# Designing a nanobody against a GntR family regulator

How does a binder grip a surface that mixes acidic side chains with an arginine, aromatic rings and prolines? Charges need partners, and polar groups shed their water at a cost. That is the problem posed by this site on a GntR family transcriptional regulator from Micromonosporaceae. Every structure and outcome here is computed, and none is measured.

The target: MLLSQSVINTGRANRLQGASVPIPPTMNELISDLLKRIEVGELRPGSQIPSTQELSDHYDLSLSTIHRAVARLREQGVLVGRPGRGVFVAERPQH

The starting nanobody, our first lead: QVQLQESGGGLVQPGGSLRLSCAASGRTSRIYVDGWFRQAPGKGREFVASINSSGRRTDYTDSVKGRFTISRDNAKNTMYLQMNNLKPEDTATYYCARSKKLPKSISLENVDHWGQGTQVTVSS

The two are predicted to dock like this:
Amino acid sequence: MLLSQSVINTGRANRLQGASVPIPPTMNELISDLLKRIEVGELRPGSQIPSTQELSDHYDLSLSTIHRAVARLREQGVLVGRPGRGVFVAERPQH
Amino acid sequence: QVQLQESGGGLVQPGGSLRLSCAASGRTSRIYVDGWFRQAPGKGREFVASINSSGRRTDYTDSVKGRFTISRDNAKNTMYLQMNNLKPEDTATYYCARSKKLPKSISLENVDHWGQGTQVTVSS
Repeated sequence: MLLSQSVINTGRANRLQGASVPIPPTMNELISDLLKRIEVGELRPGSQIPSTQELSDHYDLSLSTIHRAVARLREQGVLVGRPGRGVFVAERPQH
Repeated sequence: QVQLQESGGGLVQPGGSLRLSCAASGRTSRIYVDGWFRQAPGKGREFVASINSSGRRTDYTDSVKGRFTISRDNAKNTMYLQMNNLKPEDTATYYCARSKKLPKSISLENVDHWGQGTQVTVSS
């Protein structure tokens, strides 16, 4: 789903119940946010990223969406999976 | 570059209520976890409550459950701590805090930004 930047562009939850609840990011926005955190050192090279459940709780996104986002970053070499140990930020700087 | 500023502290009688506010300013449109900590004189800073950036996930230390409510208004970039049925033991400096490290639980070790603190005094 690549066309939902319009939700972030408005920056508003529209007048839903609770009015001030932020709209969850799209998969592409999640990917961009994770890349930014890696670039600025909030997620350090060689460190383990939060689990799929923890990411789902932080971003308010489904487990399947988190899985797909992580898979994309692994395909790009940004993240590395280690069977039985989890997913880690690659040791080399990425752009 | 986020700056956090608390307000709403004061002197209140036991059983009374206060609402603390923590206004965030600066570049802060990222996903994060916010919380309130408190520090009584001569003691360490302790966790009180936390809320994620969507407002859907909250947590509280046991001694305040049922009395304190954390909430947020993202249109105003402000979080709140509603404190009811206040007790002398709640007397402390209250600090708002933000972590951008995506922690499972906010703690002293993962806070990136602190406010300056607001005094809450519960005394007859």

Numbering runs sequentially along each chain, with no antibody scheme. All substitutions are in the binder.

1. The binder's Ile31 rests against target His58 and Tyr59, Lys100 pairs with target Glu42, and both backbones hydrogen-bond to target Arg37. Do I31L and K100R reduce predicted affinity? Yes, and the model finds no convincing way to dock the mutant. Both substitutions preserve chemical character, so shape may matter, but we cannot tell which is responsible.

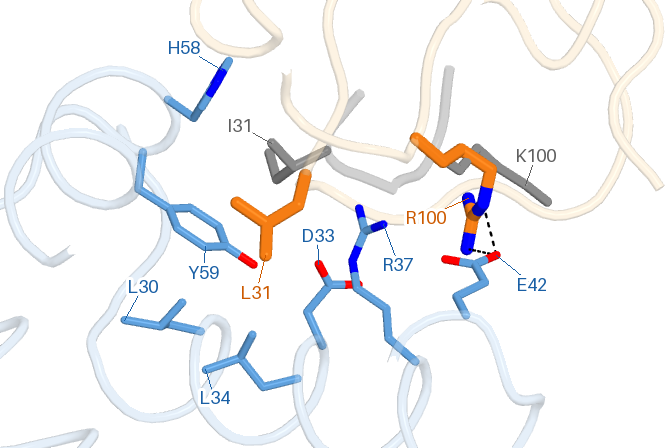
I31L and K100R near target Arg37, Glu42, His58 and Tyr59, with old side chains gray, new ones orange and target residues blue. The close-ups each come from a single predicted structure, whose polar contacts are dashed; a bond that most other predictions lack is treated as absent in the text.

2. The binder's Ser54 grazes target Pro22, while Leu102 nestles among target Arg37, Pro50, His58 and Tyr59. What do S54Q and L102E do to predicted affinity? They lower it, leaving no reliable pose. Burying a carboxylate among those rings is plausibly costly, though Gln54 may contribute.

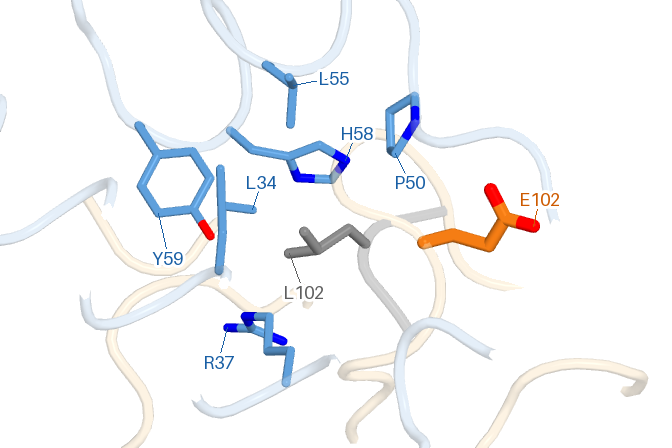
L102E laid onto the earlier pose, near target Arg37, Pro50, His58 and Tyr59.

3. Return to Ile31, lying against target His58 and Tyr59. Is predicted binding lost with I31D? Yes, it declines, and the placement becomes uncertain. This substitution stands alone, so position 31 matters: aspartate probably cannot replace a well-fitted hydrocarbon against the rings.

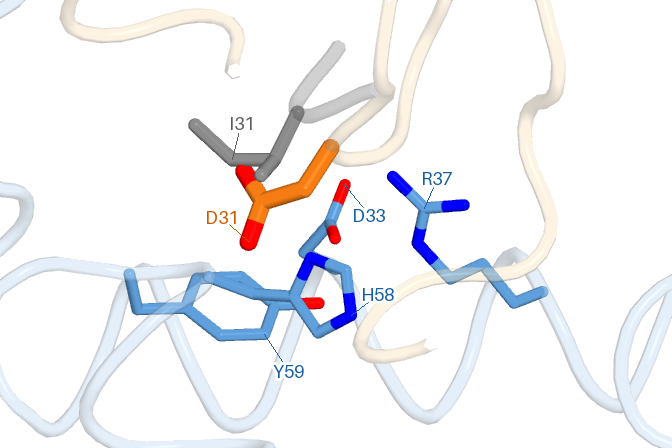
I31D laid onto the earlier pose, near target Asp33, Arg37, His58 and Tyr59.

4. The binder's Asn52 hydrogen-bonds to the backbone of target Asp57, and Arg57 pairs with its carboxylate. True or false: a mutant with N52E and R57Y would outperform the current lead? False, they are predicted to tie, and the lead stays. In a different pose, Glu52 pairs with target Arg37 and bonds to His58, while Tyr57 meets target Pro22 and His58. Repulsion between Glu52 and target Glu42 may offset these gains.

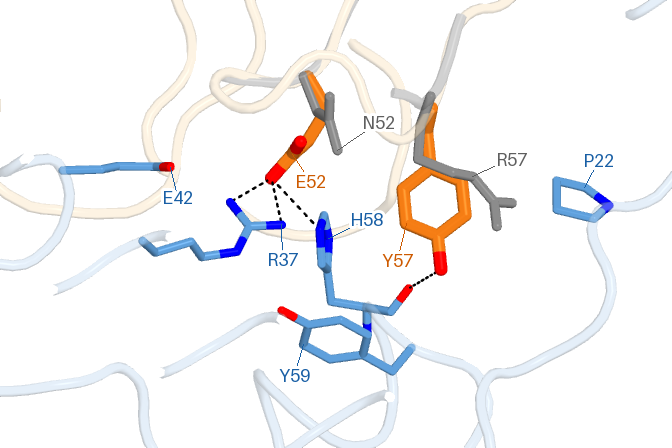
N52E and R57Y near target Pro22, Arg37, Glu42 and His58, with the old binder laid onto the new pose.

5. Arg57 still pairs with target Asp57, and Leu102 fills its niche beside target Tyr59. Do R57Q and L102V reduce predicted affinity? They do, and no dependable pose emerges. Valine may be too short for the niche, but removing the arginine confounds that reading.

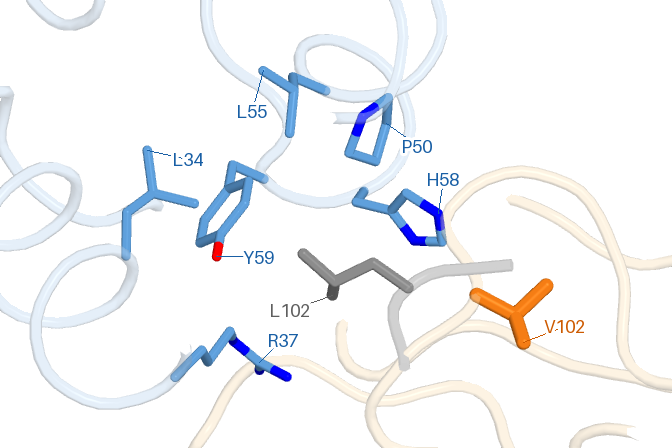
L102V laid onto the earlier pose, near target Arg37, Pro50, His58 and Tyr59.

6. The binder's Lys101 has no steady partner, and Pro103 bonds through its backbone to target His58. What do K101R and P103I do to predicted affinity? They raise it, giving a new lead. Arg101 brushes target Arg37, Glu42 and His58, and Ile103 keeps the backbone bond. As the pose shifts, Leu102 trades its backbone bond to target His58 for one to Glu42, Ile31 loses its bond to target Arg37, and Arg30 meets target Pro25. Removing proline may let CDR3 settle differently, though neither substitution is tested alone.

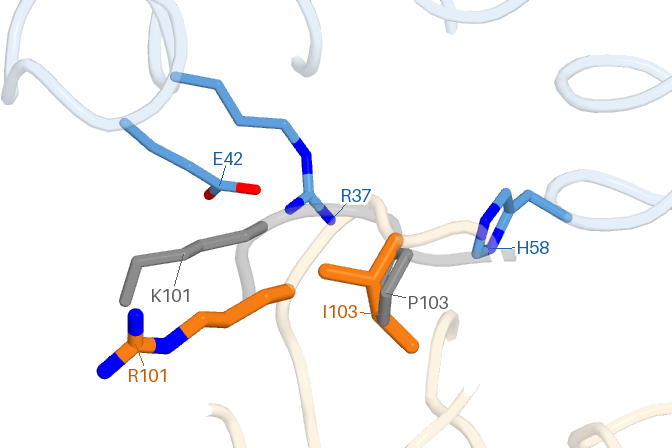
K101R and P103I near target Arg37, Glu42 and His58.

7. Consider Arg57 and its salt bridge to target Asp57 by themselves. Is predicted binding lost with R57G? No, it improves, and this mutant takes the lead. Glycine scarcely reaches the aspartate, but Asn52 now contacts target His58, while Ser54 and Arg56 bond to the backbones of target Asp57 and Ser56, respectively. In this setting, letting CDR2 resettle seems worth more than the bridge.

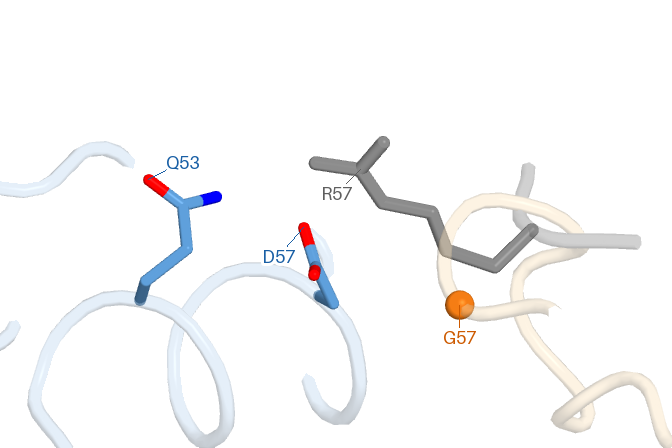
R57G near target Gln53 and Asp57.

8. Asn52 now touches target His58 and bonds to the backbone of target Asp57. True or false: the N52L mutant would outperform the current lead? True, by prediction, so we keep it. Leucine gives up the hydrogen bond and lies against both residues. A nonpolar side chain probably covers this patch at a smaller cost in shed water.

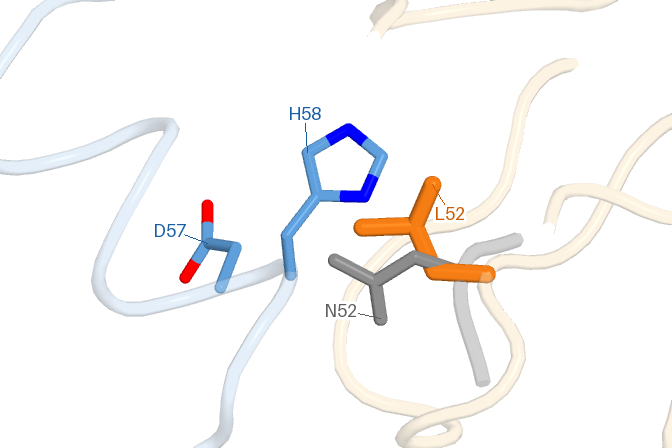
N52L near target Asp57 and His58.

9. Ile103 holds target His58 through a backbone hydrogen bond. Does I103Q reduce predicted affinity? Yes. Glutamine keeps that bond, so the contacts do not explain the decline. Perhaps isoleucine's branched side chain helps shape the loop.

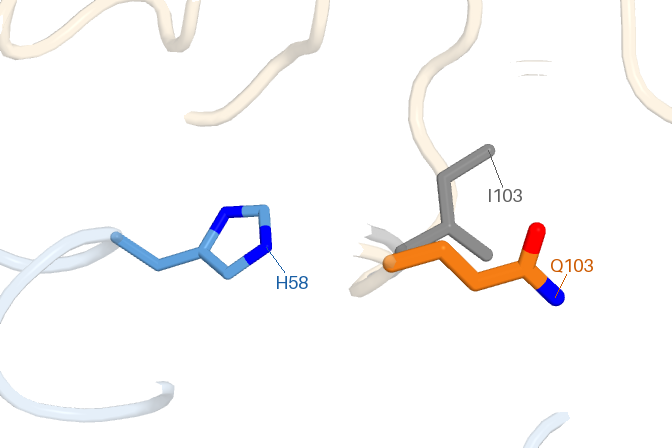
I103Q near target His58.

10. The binder's Arg30 pairs with target Glu29, and Arg101 leans on target Glu42. What do R30L and R101V do to predicted affinity? They lower it. Leu30 touches target Pro25, Glu29 and Asp33 but cannot form a salt bridge, Val101 only skims target Arg37 and Glu42, and Ile103 loses its backbone bond. Removing two positive charges beside acids is a likely cause, with the share of each unknown.

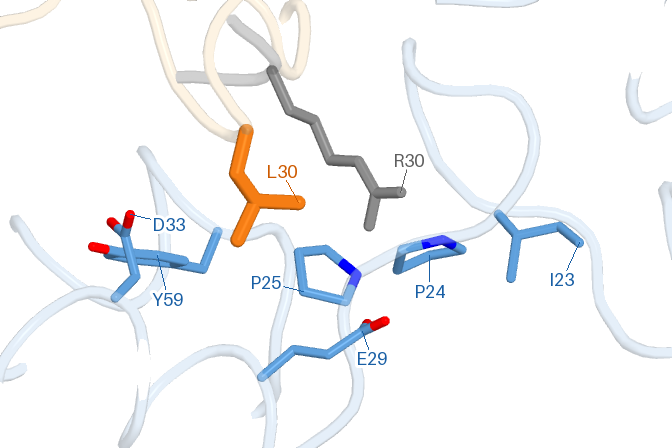
R30L near target Pro25, Glu29 and Asp33.

11. Gly57 has no steady contact, and Lys100 now offers just its backbone bond to target Arg37. Is predicted binding lost with G57R and K100S? No, it strengthens, and both enter the lead. The restored Arg57 hardly reaches target Asp57, and Ser100 keeps the bond. Elsewhere, Arg30 bonds to the backbones of target Ile23 and Pro24, and framework Asn74 to that of target Ser20. Since removing Arg57 helped earlier, it is tempting to credit serine, but the surroundings have changed and the two are not separated.

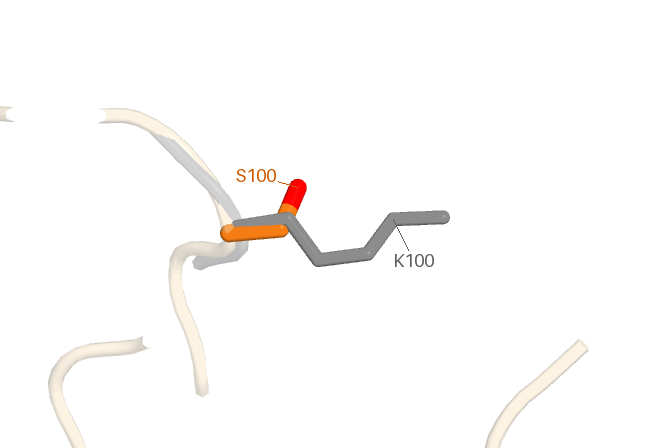
K100S, with no target residue close enough to be drawn.

12. The binder's Ser53 lightly touches target Pro22. True or false: the S53L mutant would outperform the current lead? False, it is predicted to underperform. Leucine sits against the proline, and Arg30 and Ile31 gain contacts, but the new bonds to target Ser20, Ile23 and Pro24 disappear. The extra bulk may push that target loop out of register.

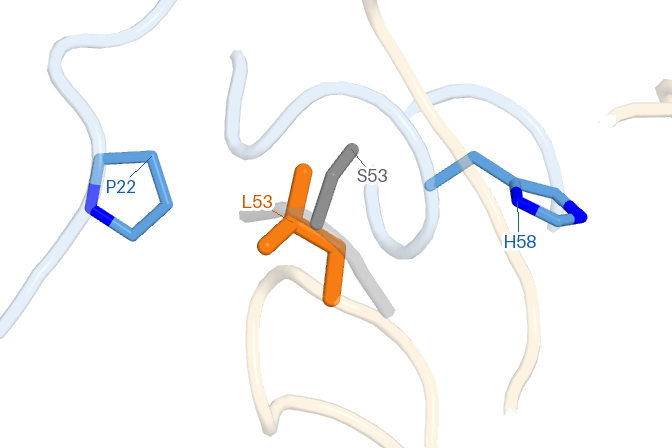
S53L near target Pro22 and His58.

13. Ser54 bonds to the backbone of target Asp57, while Leu102 occupies its niche and bonds to target Glu42. Do S54N and L102D reduce predicted affinity? Yes, sharply. Asn54 bonds to the backbones of target Asp57 and His58, but Asp102 holds no steady contact. The pose shifts, and Arg30 loses its salt bridge. The emptied niche is the likelier culprit, although the substitutions come together.

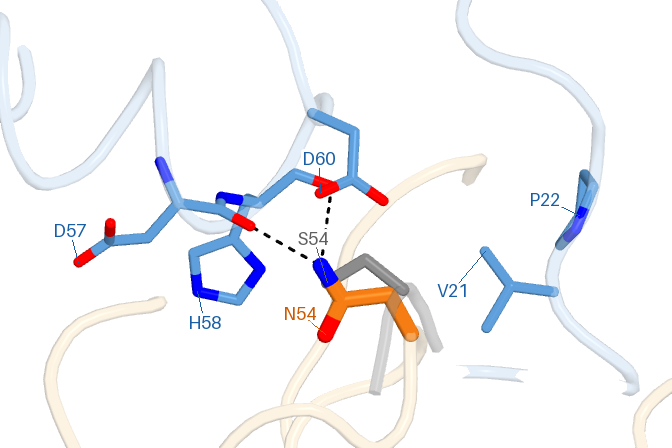
S54N near target Pro22, Asp57, His58 and Asp60.

14. The binder's Lys104 forms a salt bridge with target Glu54. What does K104N do to predicted affinity? Nothing meaningful, so the lead stays. Asparagine keeps the contact without the charge pair, and Arg30 loses its bond to target Pro24. Water may compete well enough that the bridge adds little.

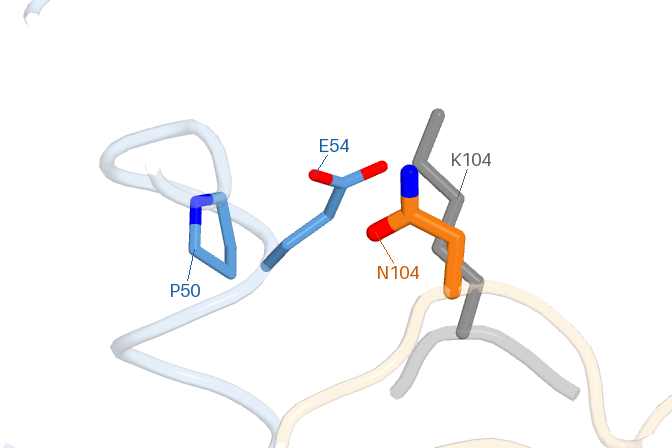
K104N near target Pro50 and Glu54.

15. Leu52 covers target Asp57 and His58. Is predicted binding lost with L52F? No, it is preserved, and we retain leucine. Phenylalanine covers the same pair, while Arg57 takes over a salt bridge to target Asp57 from Arg56. The patch appears to accept either nonpolar shape.

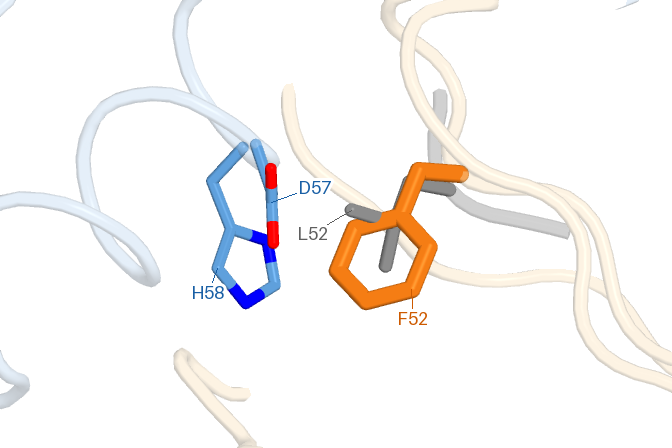
L52F near target Asp57 and His58.

16. Ser100 bonds through its backbone to target Arg37. True or false: the S100N mutant would outperform the current lead? False, the prediction is a tie, and serine stays. Asparagine keeps the same bond, as we might expect when the backbone does the work.

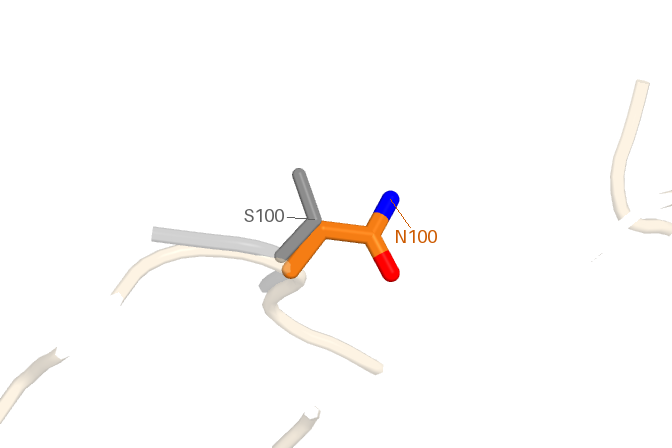
S100N, with no target residue close enough to be drawn.

The best design overall is mutant 11, carrying N52L, K100S, K101R and P103I, with position 57 back to arginine. Its modelled interface is confident, and it is predicted to bind far better than the start.

Its sequence: QVQLQESGGGLVQPGGSLRLSCAASGRTSRIYVDGWFRQAPGKGREFVASILSSGRRTDYTDSVKGRFTISRDNAKNTMYLQMNNLKPEDTATYYCARSSRLIKSISLENVDHWGQGTQVTVSS

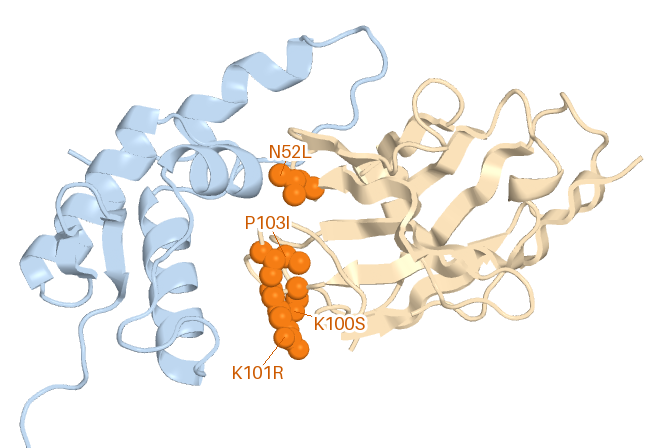
The final complex, with the target pale blue, the binder pale orange and side chains that differ from the start as orange spheres.

What does this target want? The predictions favor a nonpolar core around target His58 and Tyr59, made by the binder's Ile31, Leu102, and leucine or phenylalanine at 52. Around it they favor Arg30 by target Glu29, Arg101 by target Glu42, and isoleucine over glutamine at 103. The binder's Arg56 pairs with target Asp57 and Asp60, and Asn74 holds target Ser20, though neither was varied. Serine or asparagine serves at 100, and the charge at 104 looks optional. They disfavor aspartate at 31, leucine's bulk at 53, and probably acidic or shorter residues at 102, although that position was never changed alone.